# Mutating a nanobody against the RNA-binding protein YhbY

The target was the ribosome assembly RNA-binding protein YhbY from Calditrichota.

Target sequence: MLSGKEKRALRAQGNQLRTEIWVGKEGISEGTLKALENSFNTKELVKIKLQENCPLEKQEVADILCRKTRSELVQILGNTILLYRPLPEEQ

Starting nanobody, numbered sequentially rather than by an antibody scheme: EVQLLESGGGLVQPGGSLRLSCAASGFTIIEHGMSWVRQAPGKGPEWVSGIGPRGGSIYYADSVKGRFTISRDNSKNTLYLQMNSLRAEDTAVYYCARLLLIQSGWTVLYRGQGTLVTVSS

Co-folded model of the target and the binder:
Amino acid sequence: MLSGKEKRALRAQGNQLRTEIWVGKEGISEGTLKALENSFNTKELVKIKLQENCPLEKQEVADILCRKTRSELVQILGNTILLYRPLPEEQ
Amino acid sequence: EVQLLESGGGLVQPGGSLRLSCAASGFTIIEHGMSWVRQAPGKGPEWVSGIGPRGGSIYYADSVKGRFTISRDNSKNTLYLQMNSLRAEDTAVYYCARLLLIQSGWTVLYRGQGTLVTVSS
């Protein structure tokens, strides 16, 4: 679980990220989840944007994405969601 | 609160050795990937070495491979960088850091104040 200091640092880094994932009128699709999972295979901080035609509320999108990808919510700002997932531990 | 405190820097002649230490508090270093990053005057930060969480893999930049050794002492919550065969181009402020992997590569999530290493004859 992220501390408040960690979330503040992650939010600061997130301000400079480009959106990688968009959620539009189809809501969260299998393709959405696969794309997000692929991003998390090489990155720890990912920015998602909800398009105006998205039928889901932003908190609902954040909750579903966090559950499905085992990531943690860093920030919801406007129509953007910032998620964090550390890379897997090595053996 | 997370704190990192580097020490062990100083003035050394080319070919010499130094051992840097980084005392961590507010978190347990074995649970995180940790790195050494250096910054020479007027240059951007350069990644030097990294060690993965829980006995994970060890990595070195090509410029230091074979000369530098990263290690940690979990009982002292301390990260080390043994630097041998030092060269003038190794002159920099060395930071102990936790990095974050992002779109453009890596960035510093947090670091200490640094310790200065000067290699000069």

All structures and binding effects described here were computed by a model, not measured.

## 1. R98N and L100K

Made in CDR3 of the starting nanobody, which was the first template, R98N and L100K were predicted to impair binding severely. R98 had formed a salt bridge with target E6 and a hydrogen bond to Y84, while L100 had nestled among target L10, Q13, E44, L45 and Y84. The mutant had no reliable pose. Burying a lysine charge was a plausible cost, though the mutations were not separated.

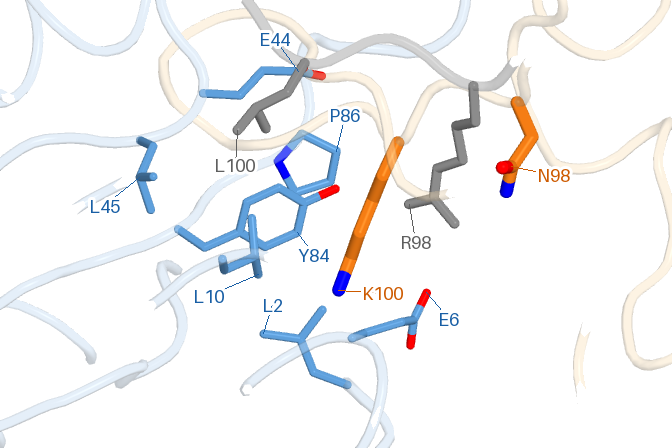
L100K and R98N are overlaid on the template's pose, with old side chains gray, new ones orange and target residues, including E6, L10, L45 and Y84, blue. These views use one predicted model apiece and draw its polar contacts as dashes; the discussion ignores those that don't recur across predictions.

## 2. S57R and I102F

Predicted affinity fell sharply with S57R in CDR2 and I102F in CDR3. S57 had only grazed target E90, whereas I102 had rested against target L17. The model could not place the mutant with confidence. An aromatic ring may have fitted poorly where isoleucine had met leucine, but the arginine could also have contributed.

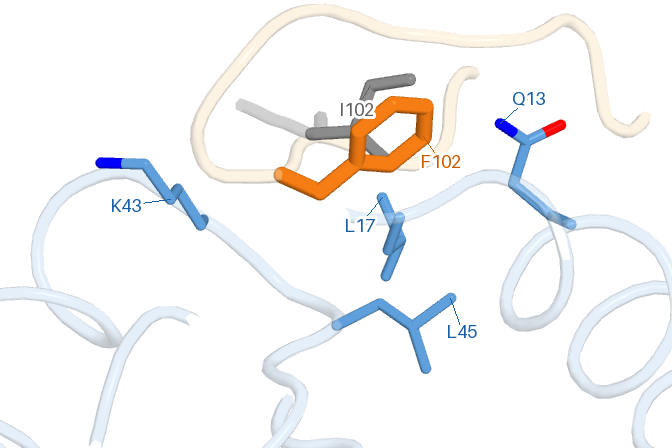
I102F is shown beside target Q13, L17, K43 and L45.

## 3. P53G and Y59N

The CDR2 pair P53G and Y59N was predicted to be harmless but no better, so the template stayed. Proline had lain against target E89, which glycine scarcely reached, and the faint contact of Y59 with target E90 disappeared. Neither ring seemed to supply much.

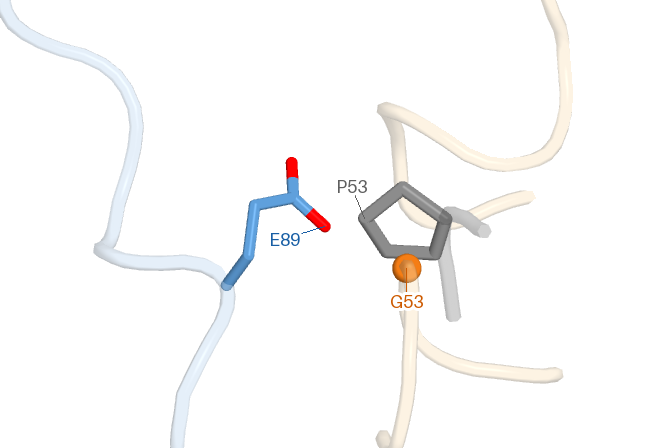
P53G is shown next to target E89.

## 4. L109K

The single CDR3 mutation L109K made the nanobody far less likely to bind, by the model. Leucine had covered A9 and L10 on a target helix, and with lysine no dependable pose emerged. This nonpolar patch probably could not compensate a charged group for losing its water.

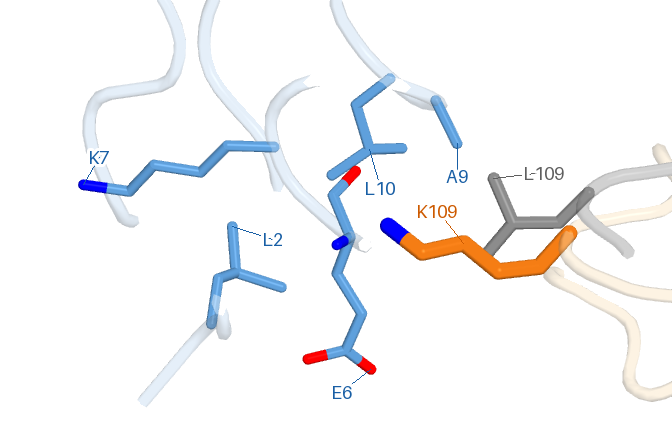
L109K is overlaid on the template's pose near target E6, A9 and L10.

## 5. E31V and R98M

Predicted affinity rose with E31V in CDR1 and R98M in CDR3, and this mutant became the template. Position 31 made no stable target contact before or after, and methionine gave up the arginine's bonds to target E6 and Y84. Elsewhere, binder H32 gained a hydrogen bond to target E6, and the backbones of binder R54 and G55 bonded to target E89. These gains, or the removal of a negative charge facing an acidic surface, may have outweighed the loss.

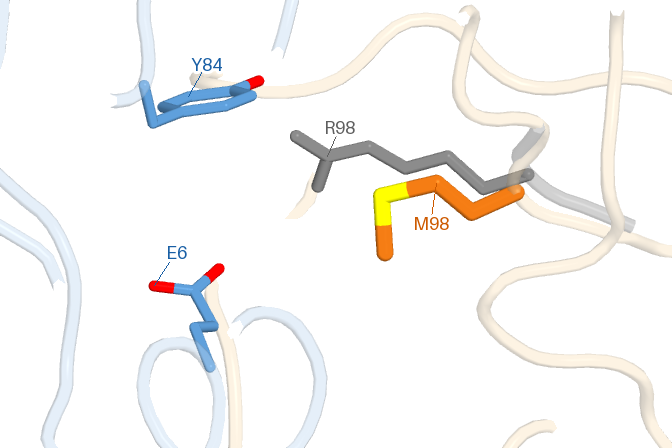
R98M is shown with target E6 and Y84.

## 6. S57N and L109W

Combining S57N with L109W was predicted to be very harmful. In this template S57 had hydrogen-bonded to target E89 and E90, and L109 still lay on target A9 and L10. The mutant's placement was uncertain. Tryptophan was perhaps too bulky for the helix face, although disturbing the serine's bonds could also have mattered.

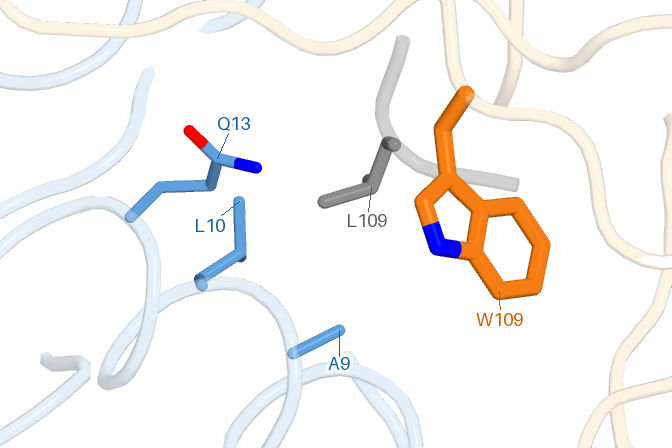
L109W is overlaid on the template's pose beside target A9, L10 and Q13.

## 7. G55N and T107Y

G55N in CDR2 and T107Y in CDR3 together lowered predicted affinity greatly. The G55 backbone had bonded to target E89, and T107 had just brushed target Q13. No trustworthy pose was obtained, so crowding by the larger tyrosine was only a possible explanation.

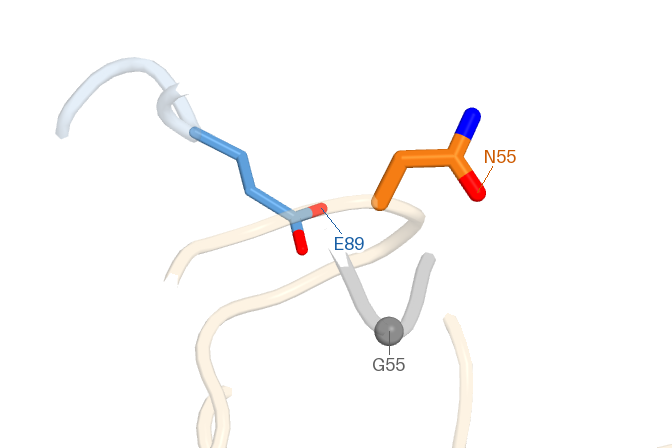
G55N is overlaid on the template's pose next to target E89.

## 8. F27L and R54K

With F27L in CDR1 and R54K in CDR2, predicted affinity hardly moved, and the template was retained. Leucine, like phenylalanine, only skimmed target E6. Lysine preserved the positive charge, the packing against target E89 and the backbone hydrogen bond to it, which probably made it an adequate substitute.

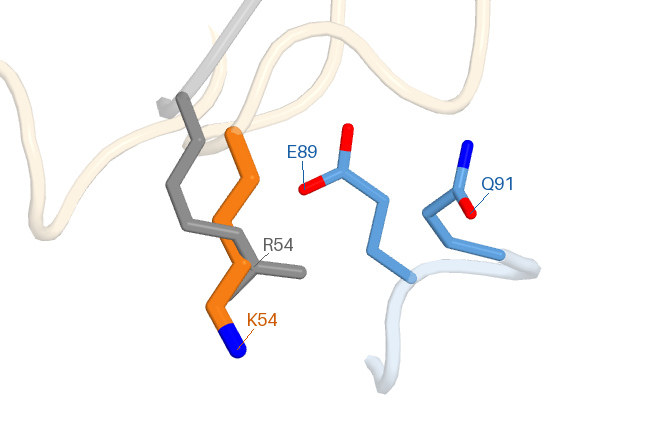
R54K is shown with target E89 and Q91.

## 9. L101K

L101K in CDR3 was predicted to be harmless, without a gain to carry forward. Leucine had touched target T42, E44 and L87. Lysine lay along target K43, E44 and L87, bonded to the T42 backbone and kept the main-chain hydrogen bonds to E44. Binder E1 also met target K5, while binder H32 lost its bond to target E6. The lysine's hydrocarbon stem apparently stood in for leucine.

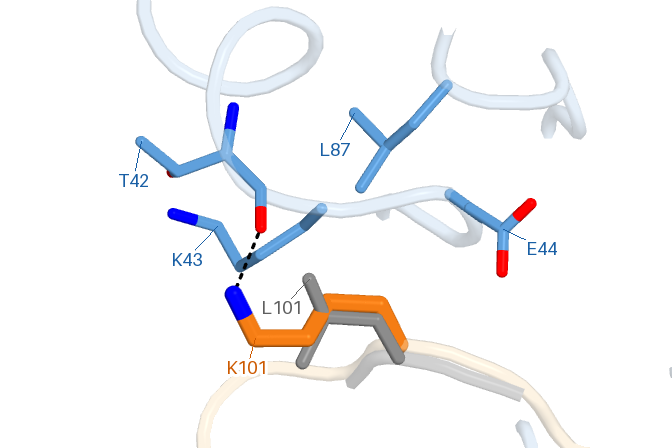
L101K is shown among target T42, K43, E44 and L87.

## 10. G55R

G55R was predicted to improve binding and was added to the template. The arginine itself found no lasting partner. Backbone bonds from binder positions 54, 55 and 56 to target E89 were lost, as was the bond from binder H32 to target E6. In exchange, binder V2 settled against target E6 and binder W106 against target L87. The contacts did not clearly explain the gain, though a positive charge may have suited the target's acidic tail.

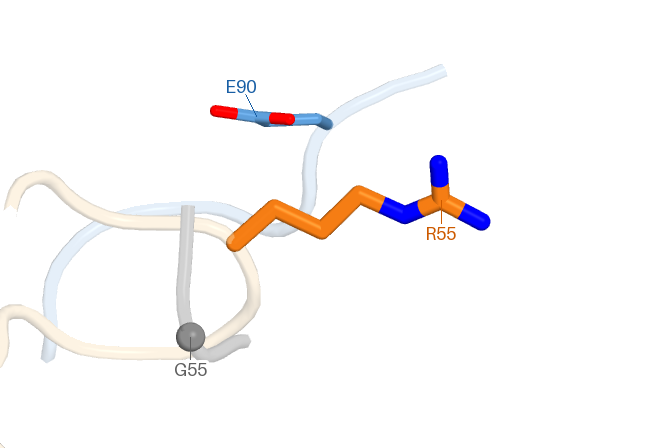
G55R is shown near target E90, with the earlier binder overlaid on the mutant's pose.

## 11. R54M and T107W

By the model, the mutant carrying R54M and T107W was much less likely to bind. R54 had formed a salt bridge with target E89, which methionine could not replace, and T107 had lightly touched target Q13. The mutant could not be positioned reliably. As with T107Y, a large ring at 107 accompanied a steep predicted loss, but neither ring was tested alone.

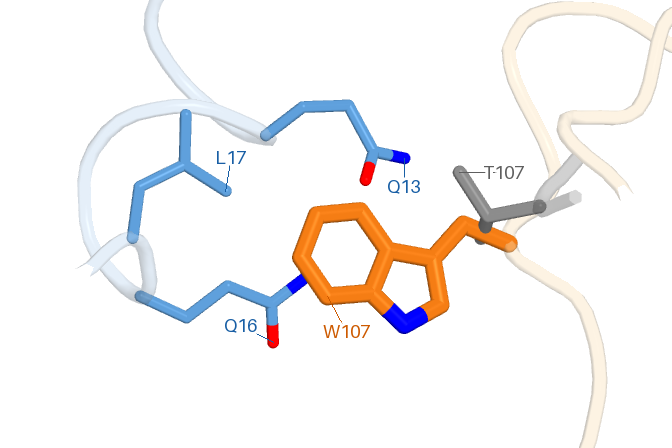
T107W is overlaid on the template's pose beside target Q13, Q16 and L17.

## 12. V31H and Y110E

Predicted affinity dropped steeply when V31H was paired with Y110E in CDR3. Tyrosine had spread over target K5, E6 and A9, whereas glutamate barely reached K5 and A9 and may have been repelled by E6. Histidine, like valine, made only marginal contact. Binder R54 also lost its salt bridge to target E89, and binder W106 its packing against target L87.

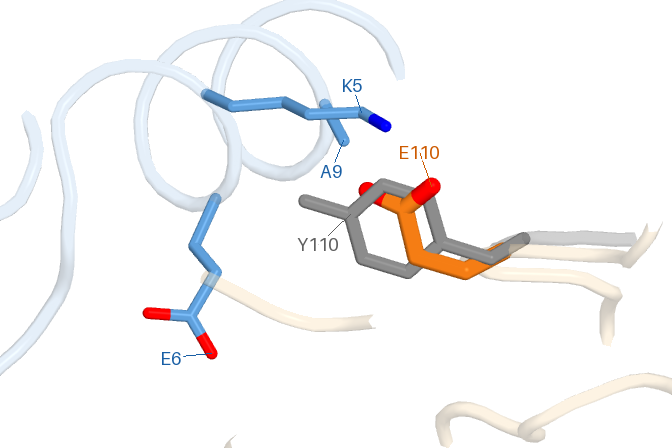
Y110E is shown with target K5, E6 and A9.

## 13. W106N and Y110L

The CDR3 mutations W106N and Y110L were predicted to be strongly harmful together. W106 had leaned on target L87, and Y110 on target K5, E6 and A9. No convincing complex was modelled. Removing both aromatic rings probably sacrificed too much packing surface, with each one's share unknown.

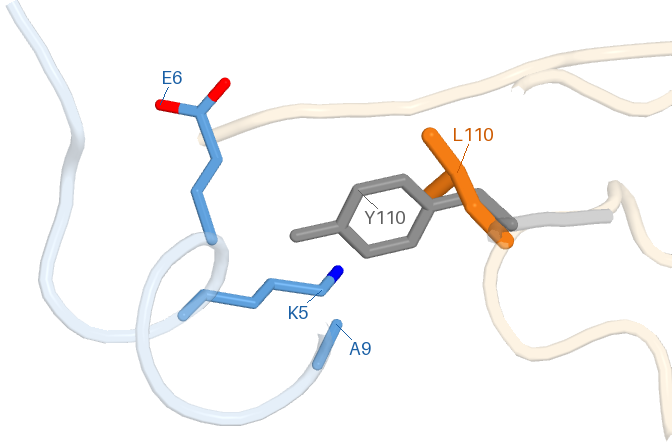
Y110L is overlaid on the template's pose near target K5, E6 and A9.

## 14. R54E and L101G

A large fall in predicted affinity followed R54E and L101G, and the pose became uncertain. R54E put a negative charge where arginine had paired with target E89. L101G removed the side chain that had contacted target T42, E44 and L87, and its flexibility may have loosened the backbone bonds to E44. Either change could have been responsible.

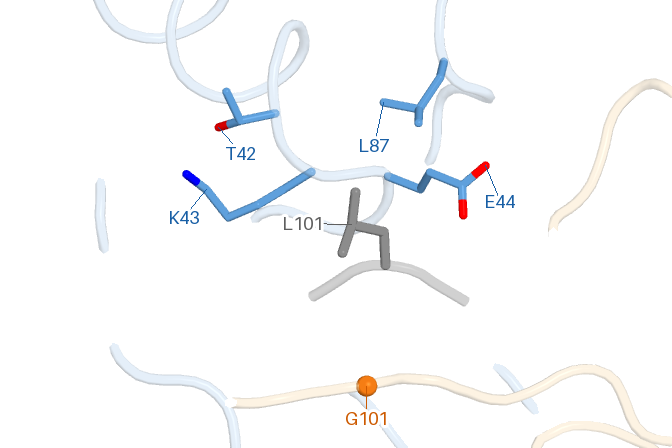
L101G is overlaid on the template's pose among target T42, K43, E44 and L87.

## 15. P53N

On its own, P53N was predicted to impair binding. Proline had hardly touched target L87, and asparagine gained a hydrogen bond to that residue's backbone, but the salt bridge from binder R54 to target E89 was lost. The new bond may have come at the price of a less favorable CDR2 arrangement.

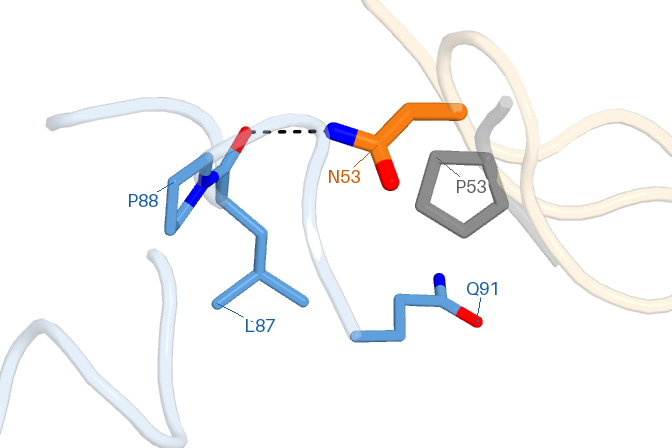
P53N is shown with target L87, P88 and Q91.

## 16. Q103W

Q103W in CDR3 cut predicted affinity drastically. Glutamine had fitted among target L17, R18, E20 and K43, hydrogen-bonding to the R18 backbone and to E20. The mutant lacked a credible pose, probably because the bulky indole could neither occupy that space nor reproduce the amide's bonds.

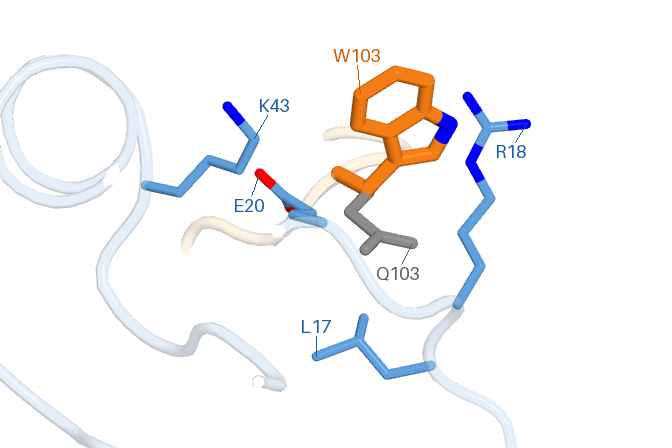
Q103W is shown among target L17, R18, E20 and K43.

## 17. R55Y and L100H

The model rated binding far less likely with R55Y and L100H. R55 had had no consistent target contact, while L100 had filled the site lined by target L10, Q13, E44, L45 and Y84. The new contacts could not be established. Polar histidine may have suited this site poorly, as suspected for lysine, although the charge introduced by G55R was also lost.

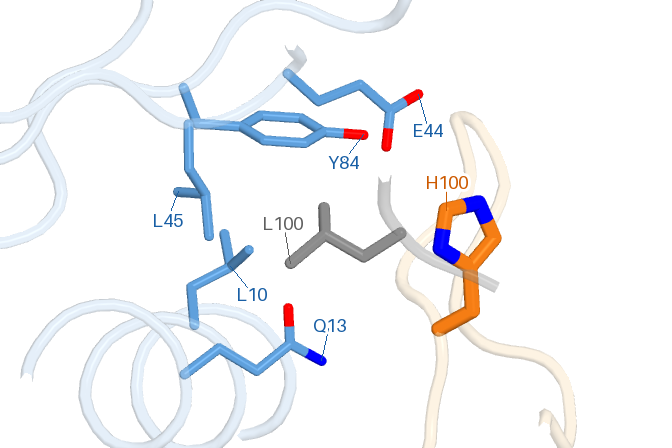
L100H is shown among target L10, Q13, E44, L45 and Y84.

## 18. M98R and Y110W

Together, M98R and Y110W were predicted to be helpful, and both entered the template. The restored arginine regained its salt bridge to target E6 and hydrogen bond to Y84. Tryptophan covered target E6 and A9 but, unlike tyrosine, not K5. Binder V2 now lay against target K5, which lost its salt bridge to binder E1. Neither mutation could be credited alone, but the result suggested that the earlier gain had not required methionine.

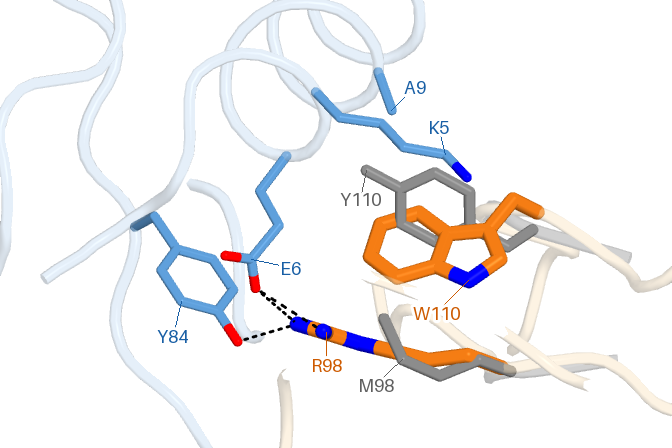
Y110W and M98R are shown with target K5, E6, A9 and Y84.

## 19. R54V and R98H

R54V with R98H was predicted to impair binding greatly. R54 had rested on target E89, and R98 had bonded to target E6 and Y84. The model found no secure placement. Losing two positive charges near acidic residues was a plausible cause, although earlier templates had managed without R98.

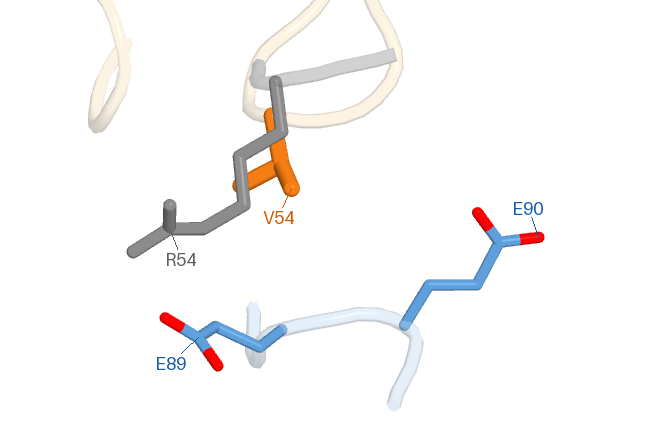
R54V is overlaid on the template's pose near target E89 and E90.

## The resulting design and what the target favored

The best design was mutant 18, which differed from the start by E31V, G55R and Y110W and was far more likely to bind, by the model. Its interface was predicted with confidence.

Final sequence: EVQLLESGGGLVQPGGSLRLSCAASGFTIIVHGMSWVRQAPGKGPEWVSGIGPRRGSIYYADSVKGRFTISRDNSKNTLYLQMNSLRAEDTAVYYCARLLLIQSGWTVLWRGQGTLVTVSS

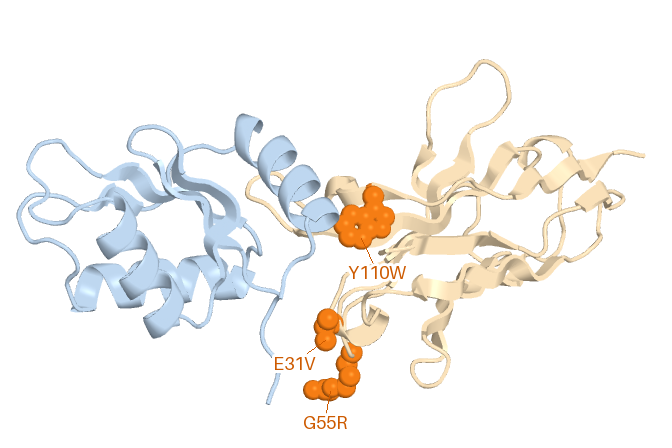
The whole final complex is shown with the target pale blue, the binder pale orange and the side chains that differ from the start as orange spheres.

The predictions favored an interface carried by CDR3. Single mutants gave the clearest support to leucine at 109, against target A9 and L10, and to glutamine at 103, bonded to target R18 and E20. Paired mutants suggested keeping aliphatic L100 by target L10, L45 and Y84, and I102 on target L17. They also pointed to aromatic rings at 106, on target L87, and at 110, on target E6 and A9. Position 101 accepted leucine or lysine, both of which kept the backbone bonds to target E44. Arginine at 98 complemented target E6 and Y84 but was not indispensable.

Outside CDR3, the model favored positive side chains at binder positions 54 and 55, near the target's acidic tail, and possibly the removal of the acid at 31. It disfavored lysine at 109, tryptophan at 103 and asparagine at 53. Less certainly, since they were tested only in pairs, it also disfavored polar residues at 100, large rings at 102, 107 and 109, glycine at 101, and acids at 54 and 110.